The starting design was a 94-residue minibinder that laid its first strand along a strand of the target, with its second helix resting against the neighboring surface. The target was UPF0102 protein E6P97_01720 from Bacteria candidate phyla, possibly just one domain of it. All structures and binding outcomes here were computed by a model, and none was measured.

Target sequence: MSAIKTNHQAGHDAERQAAHWLKAQKFKIIELNWKTRRCEIDIIASRQRVLYFIEVKSRQRAAWGSGLDYITPKKRSQMRYAAETWLSEHDWAQDVRLAAVAVDGDEFTFVELVD

Starting binder sequence: ERYVIRITVPRASVEAVERAKRAIEEWARERFGNEGAKVRIRVRYSYDDDDGGDGDDEAREVTITVEVDNINSEQVQELVAKMPELIRIFLNAQ

Predicted starting complex, target first:
Amino acid sequence: MSAIKTNHQAGHDAERQAAHWLKAQKFKIIELNWKTRRCEIDIIASRQRVLYFIEVKSRQRAAWGSGLDYITPKKRSQMRYAAETWLSEHDWAQDVRLAAVAVDGDEFTFVELVD
Amino acid sequence: ERYVIRITVPRASVEAVERAKRAIEEWARERFGNEGAKVRIRVRYSYDDDDGGDGDDEAREVTITVEVDNINSEQVQELVAKMPELIRIFLNAQ
């Protein structure tokens, strides 16, 4: 059976792989694919009293930088807006961070903005 | 701004990872050194069994942590794009 995965299918596989890896890294997964009309977050997870708003990217694209757009001012603003939206609907009294996970087979890169 | 980047690599040679760490340090110094960015890299090695290792030079899992301070978003994006490539070069050169 020749199943060529679409970008949509590859994105879902990467998100599941990232969630599994995050659990192995002692994160508690809170939300997967949380969406509203105006924003979305791939994974929301917590560890050591920190809540992480996480974008997932697959290496099927050629450049990791383009896949980790949260680092650009524009992408950070989009993720921050989504995070503020989620927080307005939930009681969270501890630290919050933006992060990204790049998935490449068994290799995972986790990037977080600490400030 | 300050960022922390963690990369987990399974079944990695300790020697190859140390070479990758030095390559990342050198690349960052050449790329950002005159701009005041500060890069610190730590490596943690995890082994299946301390007594059972066939080659003490290979870890079951290696976590490379890069802490970068005094860096802007364009520089971080460049570093994050480059680090996995540098790591793969040295791990695959085994």
């Amino acid at each position: 059976m020749s199943a060529i995965k679409t970008n949509h299918q590859a994105g879902h596989d990467a998100e599941r792989q990232a969630a599994h890896w995050l659990k192995a890294q002692k994160f508690k997964i809170i939300e997967l694919n949380w969406k509203t009309r105006r924003c979305e977050i791939d994974i929301i997870a917590s560890r050591q009293r920190v809540l992480y708003f996480i974008e997932v990217k697959s290496r099927q694209r050629a450049a990791w930088g383009s896949g980790l757009d949260y680092i650009t001012p524009k992408k950070r603003s989009q993720m921050r807006y989504a995070a503020e939206t989620w927080l307005s609907e939930h009681d969270w009294a501890q630290d919050v961070r933006l992060a990204a996970v790049a998935v490449d087979g068994d290799e995972f890169t986790f990037v977080e903005l600490v400030d | 701004e300050r960022y922390v980047i963690r990369i987990t690599v399974p079944r990695a040679s300790v020697e190859a990872v140390e070479r990758a760490k030095r390559a990342i340090e050198e690349w960052a110094r050449e790329r950002f050194g005159n701009e005041g960015a500060k890069v610190r890299i730590r490596v943690r090695y995890s082994y299946d069994d301390d007594d059972g290792g066939d080659g003490d030079d290979e870890a079951r899992e290696v976590t490379i942590t890069v802490e970068v301070d005094n860096i802007n978003s364009e520089q971080v994006q460049e570093l994050v794009a480059k680090m996995p490539e540098l790591i793969r070069i040295f791990l695959n050169a085994q």

Backbone hydrogen bonds joined binder residues 2, 4, 6 and 8 to the target's Val114, Glu112, Phe110 and Phe108, respectively. On the binder's helix, Ser73 and Val76 leaned on the target's Ile71, and Arg88 reached an acidic patch. Every replacement below was made in the binder, on the best design so far, called the incumbent.

Trial 1 changed glutamate 1 to leucine, tyrosine 3 to phenylalanine and arginine 88 to threonine. Glu1 had formed a salt bridge with the target's Arg76, while Tyr3 hydrogen-bonded to that arginine and rested on Leu113. Arg88 had paired with the target's Asp104 and Glu107, close to the like charge of Arg59. The variant scored below the incumbent. The binder sat differently, with Phe3 grazing the target's Asp115 and neither Leu1 nor Thr88 holding a lasting contact. Removing several polar anchors at once probably hurt, though their shares could not be separated.

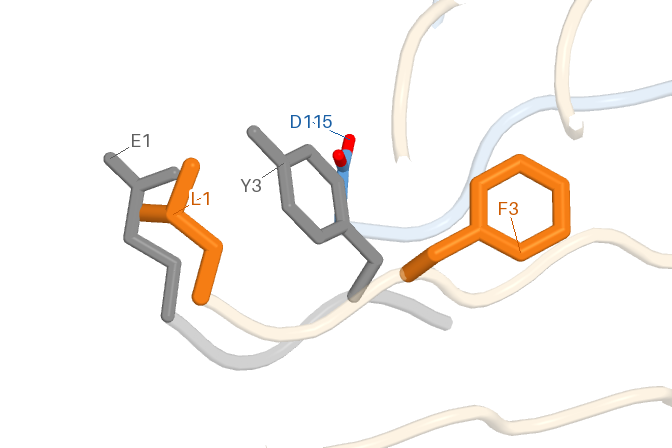
Tyrosine 3 to phenylalanine and glutamate 1 to leucine near the target's Asp115, with the old binder laid onto the new pose, old side chains gray, new ones orange and target residues blue. Each close-up shows one of several predicted models, with close polar atoms joined by dashes; the text goes by what most predictions agree on, which may be fewer bonds.

Trial 2 took tyrosine 3 to threonine alone, replacing the ring that met the target's Arg76 and Leu113. This scored far below the incumbent, and the binder could not be placed reliably. Threonine was presumably too short to cover the leucine or reach the arginine.

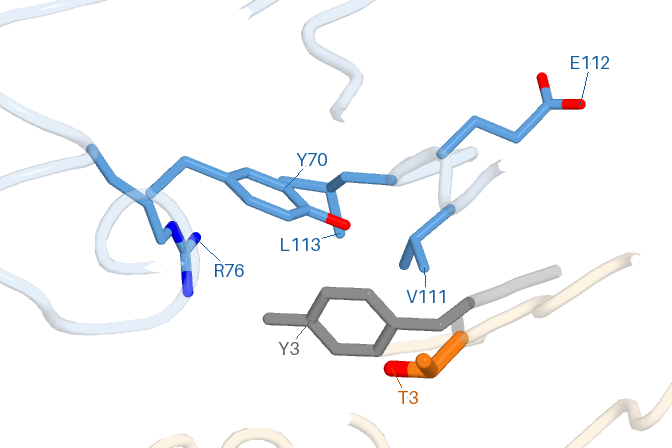
Tyrosine 3 to threonine, laid onto the earlier pose near the target's Tyr70, Arg76 and Leu113.

Trial 3 paired threonine 8 to lysine with glutamine 77 to asparagine. Thr8 had sat against the target's Trp21 and bonded to the Phe108 backbone, whereas Gln77 only brushed Ile71 and Thr72. The pair scored below the incumbent. Lys8 hydrogen-bonded to the target's Gln25 and Asn77 to the Leu68 backbone, but both original contacts at position 8 were gone. Losing one rung of the strand pairing may have outweighed the new bonds.

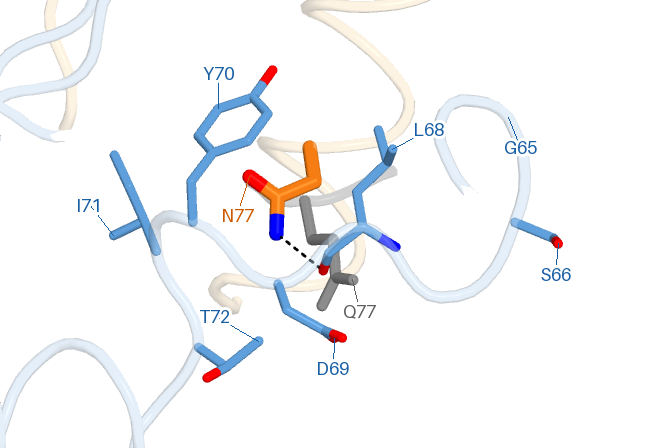
Glutamine 77 to asparagine beside the target's Leu68, Ile71 and Thr72.

In trial 4 the replacement was arginine 6 to histidine. Arg6 had bonded to the target's Phe110 backbone and formed a salt bridge with Glu112. Histidine scored above the incumbent and was carried forward. It kept the backbone bond, hydrogen-bonded to Glu112 and added packing against Phe110, while the binder's Val9 settled against Glu107. A compact polar ring likely suited a spot with both an aromatic and an acidic neighbor.

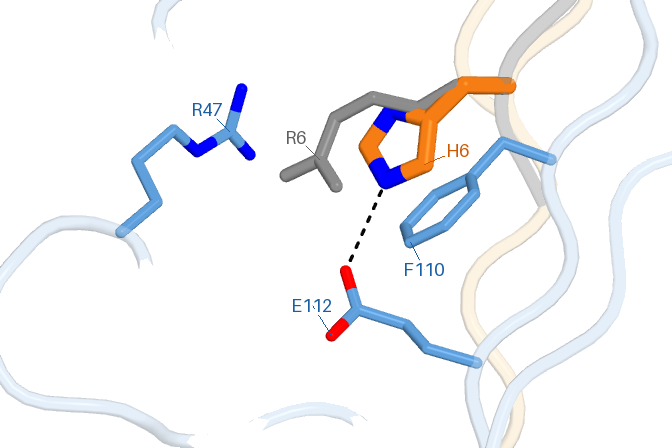
Arginine 6 to histidine with the target's Arg47, Phe110 and Glu112.

Trial 5 combined valine 4 to isoleucine, isoleucine 41 to threonine and glutamine 77 to asparagine. Val4 had bonded to the target's Glu112 backbone and lain against Glu112 and Val114. Ile41, on the second strand, had no regular target contact, and Gln77 skimmed the target's loop from Leu68 to Thr72. Together they scored above the incumbent, and all three stayed. The contacts scarcely changed, so the cause was unclear, although isoleucine may have filled the same space more fully. Asn77 appearing here made Lys8 the likelier culprit in trial 3.

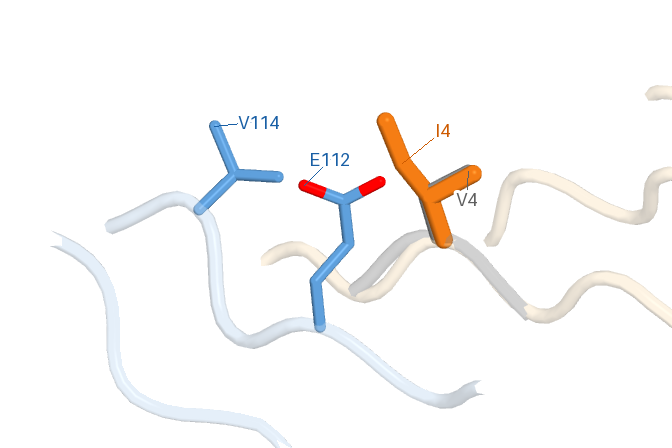
Valine 4 to isoleucine beside the target's Glu112 and Val114.

Trial 6 changed valine 9 to alanine, trimming a side chain that rested on the target's Glu107. It scored level with the incumbent, so valine remained. Ala9 lost that contact, and the binder's Pro10 lost its own with Asp106, suggesting that packing at this end of the strand counted for little.

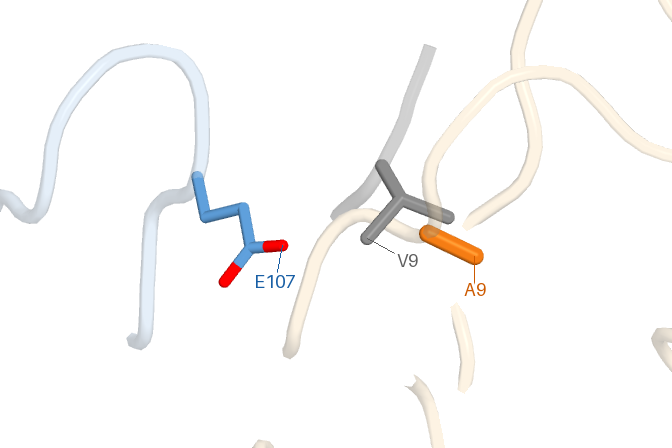
Valine 9 to alanine near the target's Glu107.

Trial 7 tried valine 80 to isoleucine, where the helix met the target's Val111. The variant scored about even with the incumbent and was not kept. Ile80 touched the target's Tyr70 as well as Val111, and the binder's Asn77 gained a bond to the Ile71 backbone. More hydrophobic contact here apparently offered no net benefit.

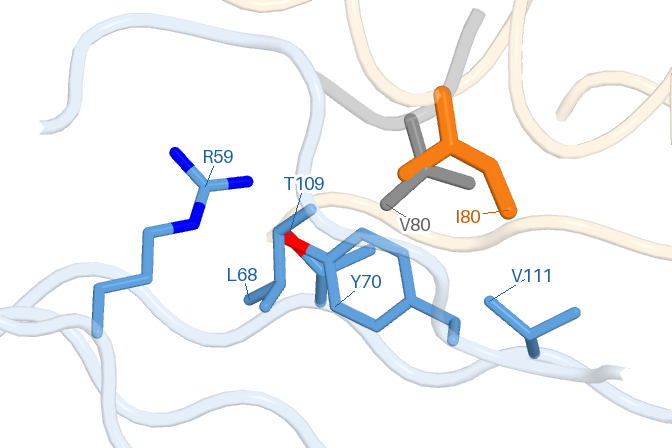
Valine 80 to isoleucine among the target's Leu68, Tyr70 and Val111.

Trial 8 changed valine 80 to threonine, at the same contact with the target's Val111. This scored above the incumbent and took its place. Thr80 made only light contact with the target's Arg59, Leu68 and Val111, which did not explain the gain. Threonine has nearly valine's shape with a hydroxyl in place of a methyl, so a partly polar environment was one possibility.

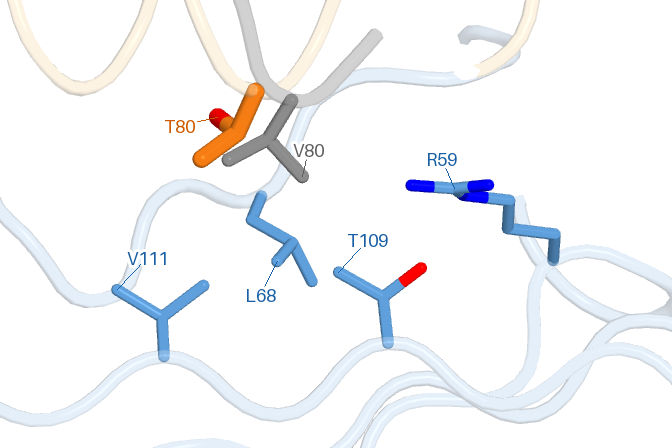
Valine 80 to threonine near the target's Arg59, Leu68 and Val111.

Trial 9 turned to the third strand with glutamate 61 to glutamine. Glu61 had just grazed the target's Gln25. The neutral version scored below the incumbent. Gln61 grazed the same residue, leaving no local explanation. Elsewhere, the binder's Val76 and Asn77 left the target's Ile71, Asn77 engaged Asp69 and Tyr70, and the binder's Ile7 lost contact with Glu107, so the effect may have been indirect.

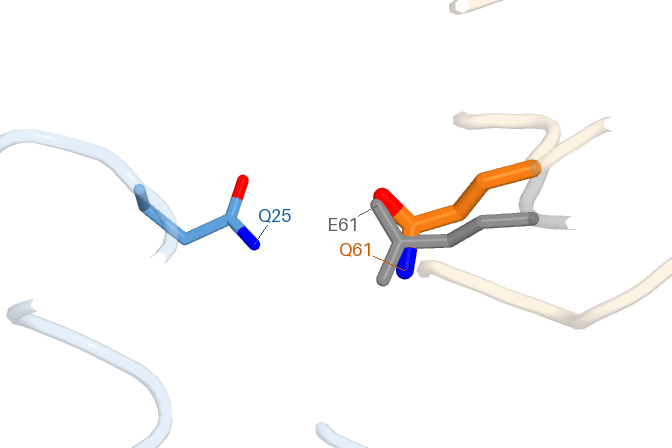
Glutamate 61 to glutamine near the target's Gln25.

Trial 10 changed arginine 2 to histidine. Arg2 had lain against the target's Val114 and made backbone hydrogen bonds to it and Asp115. The two designs scored about the same, and arginine stayed. His2 preserved all those contacts, so a full positive charge seemed unnecessary. The helix traded contacts with the target's Ile71 for Asp69 and Tyr70, and the binder's Tyr3 lost its bond to Arg76, at no net cost.

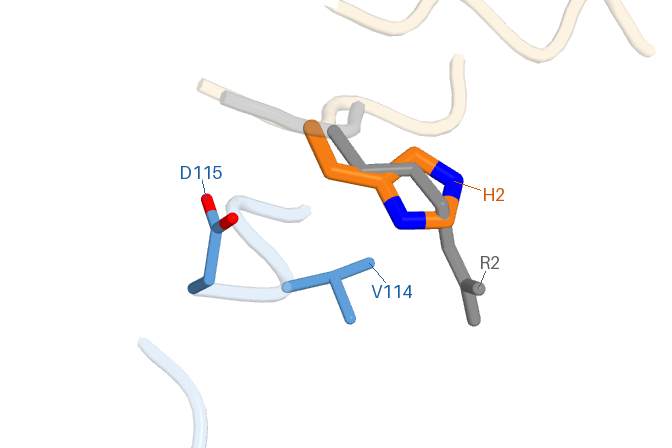
Arginine 2 to histidine beside the target's Val114 and Asp115.

Trial 11 made asparagine 77 to valine, at a residue then resting on the target's Ile71. It scored on a par with the incumbent and was set aside. Val77 touched the target's Gly67 and Ile71, the binder's Arg88 picked up Trp64, and its Ser73 let go of Ile71. This loop seemed to accept either a small polar or a small nonpolar partner.

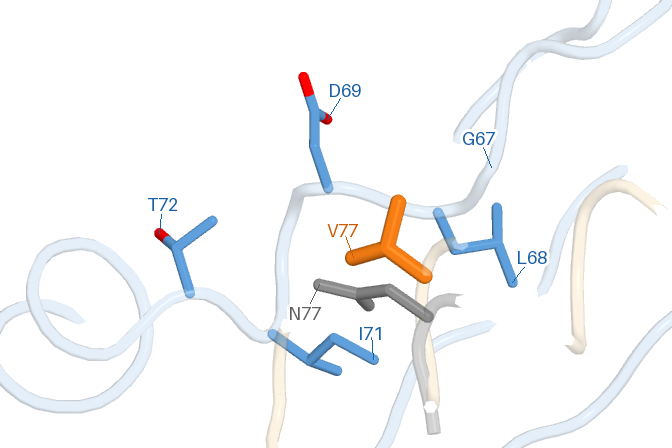
Asparagine 77 to valine beside the target's Gly67 and Ile71.

Trial 12 joined arginine 2 to tyrosine with proline 84 to leucine. Arg2 still held the target's Val114 and Asp115, while Pro84, in the helix, lay at the fringe of Arg59 and Glu107. This variant scored above the incumbent, and both replacements were adopted. Tyr2 kept the Val114 contacts without the Asp115 bond, and Leu84 pressed against Glu107. The binder's Asn77 and Thr80 engaged the target's Tyr70, while the Tyr3 bond to Arg76 lapsed. Leucine restores a backbone NH that proline lacks and may have steadied the helix, but tyrosine covering Val114 could also have helped.

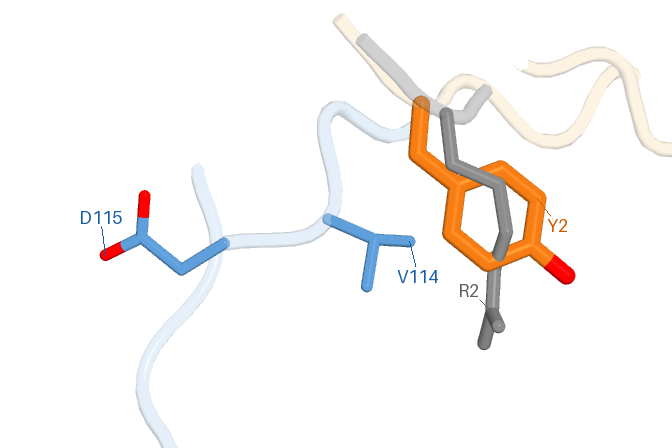
Arginine 2 to tyrosine beside the target's Val114 and Asp115.

Trial 13 changed proline 10 to arginine, where proline had touched the target's Asp106. The result scored alongside the incumbent, which was retained. Arg10 lay against Asp106 without forming a salt bridge, and the binder's Tyr3 regained its bond to Arg76. That bond had now come and gone with little apparent consequence.

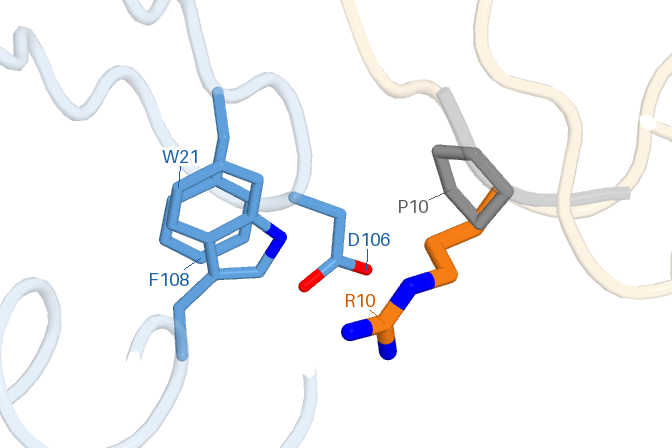
Proline 10 to arginine near the target's Trp21, Asp106 and Phe108.

Trial 14 combined glutamate 1 to leucine with tyrosine 3 to asparagine. Both old residues had rested on the target's Leu113, and Glu1 also paired with Arg76. The combination scored far below the incumbent. Leu1 merely brushed the target's Val114, and Asn3 did the same to Glu112 and Val114, while the binder's Arg44 ended up near the like-charged Arg47 of the target. Losing both the salt bridge and the cover over Leu113 probably loosened this end of the strand.

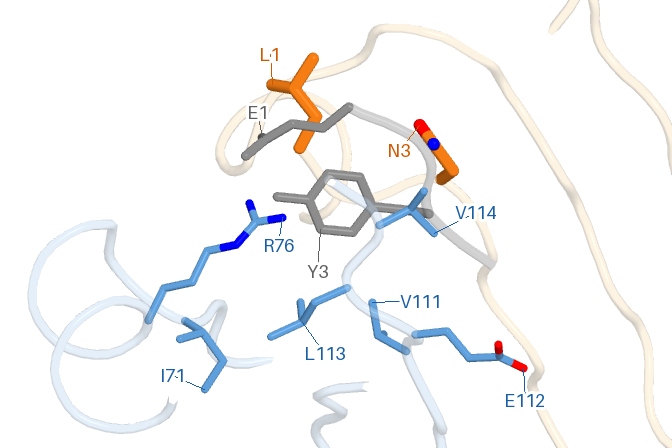
Glutamate 1 to leucine and tyrosine 3 to asparagine near the target's Arg76, Glu112, Leu113 and Val114.

Trial 15 was isoleucine 5 to phenylalanine, at a mid-strand residue seated on the target's Val111. Phenylalanine scored far below the incumbent, and no dependable binding position emerged. The rigid ring was probably too bulky for the space isoleucine had occupied.

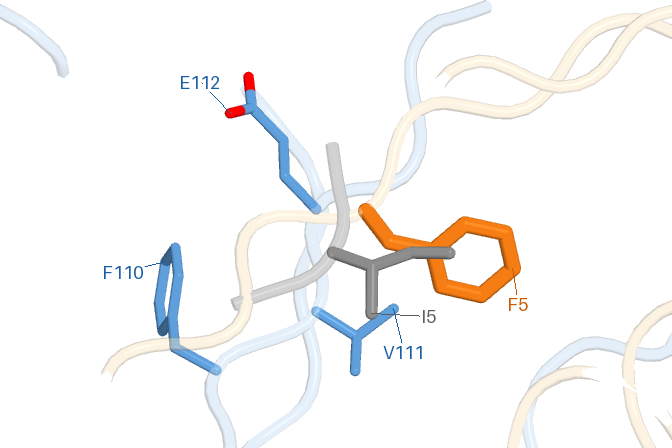
Isoleucine 5 to phenylalanine near the target's Phe110, Val111 and Glu112.

Trial 16 changed glutamate 1 to serine, tyrosine 3 to histidine and serine 73 to alanine. Glu1 had held the target's Arg76 and shared Leu113 with Tyr3, while Ser73 only skirted Ile71, Thr72 and Pro73. The trio scored far below the incumbent and left the binder's placement uncertain. The strand replacements were the likelier cause, since Ser73 had so little contact, but none was tested alone.

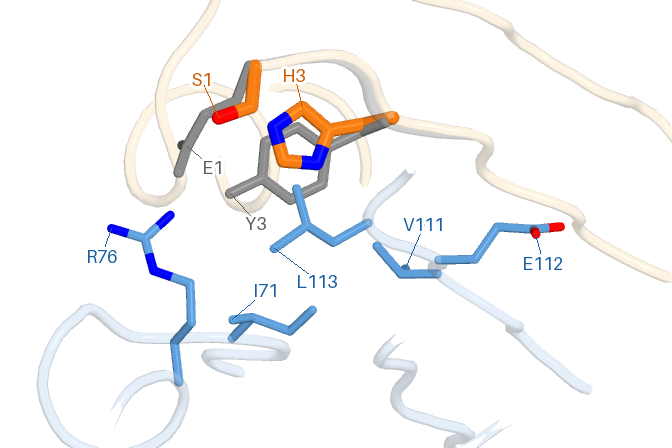
Tyrosine 3 to histidine and glutamate 1 to serine, laid onto the earlier pose near the target's Arg76 and Leu113.

Trial 17 shortened glutamate 1 to aspartate, at the contact with the target's Arg76 and Leu113. It scored level with the incumbent, and glutamate was kept. Asp1 maintained both the salt bridge and the packing, so the exact length of the acid seemed unimportant.

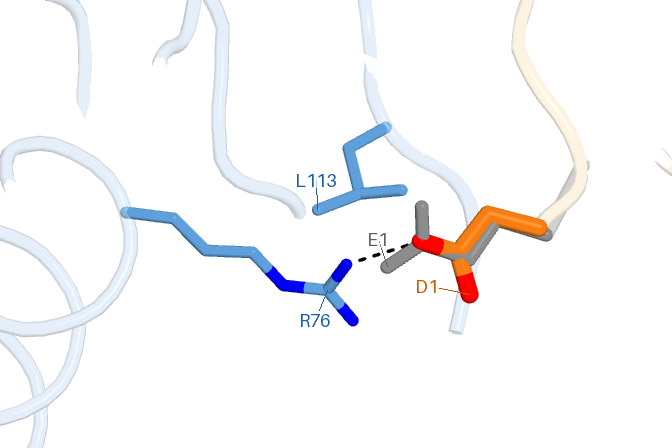
Glutamate 1 to aspartate with the target's Arg76 and Leu113.

The best design overall came from trial 12. It carried Tyr2, Ile4, His6, Thr41, Asn77, Thr80 and Leu84, and it scored far above the starting design, with a confidently predicted interface.

Final binder sequence: EYYIIHITVPRASVEAVERAKRAIEEWARERFGNEGAKVRTRVRYSYDDDDGGDGDDEAREVTITVEVDNINSEQVNELTAKMLELIRIFLNAQ

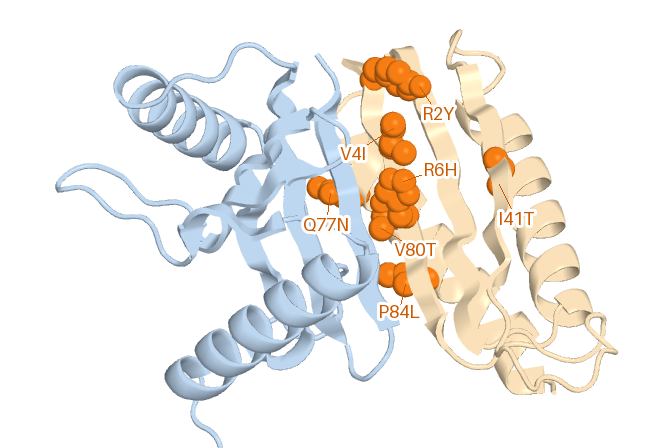
The final complex, with the target pale blue, the binder pale orange and side chains that differ from the start as orange spheres.

For this target, the predictions favor a binder strand paired with Phe108 through Val114, with its backbone bonds intact at positions 2, 4, 6 and 8. The clearest side-chain preferences were binder Tyr3 over the target's Leu113, Ile5 against Val111, and His6 between Phe110 and Glu112. Either acid at binder position 1 served the target's Arg76, and Thr8 sat against its Trp21. Tyr2 and Ile4 covered the target's Val114, though each arrived with other replacements.

On the binder's helix, the predictions favor threonine at 80 and accept asparagine or valine at 77. The best design also had Leu84 against the target's Glu107 and Arg88 paired with Asp104 and Glu107, neither tested alone. Binder positions 9 and 10 tolerated the changes tried. The predictions argue against a small polar residue at binder position 3, a bulky ring at 5 and glutamine at 61, and less firmly against lysine at 8 or losing the acid at 1.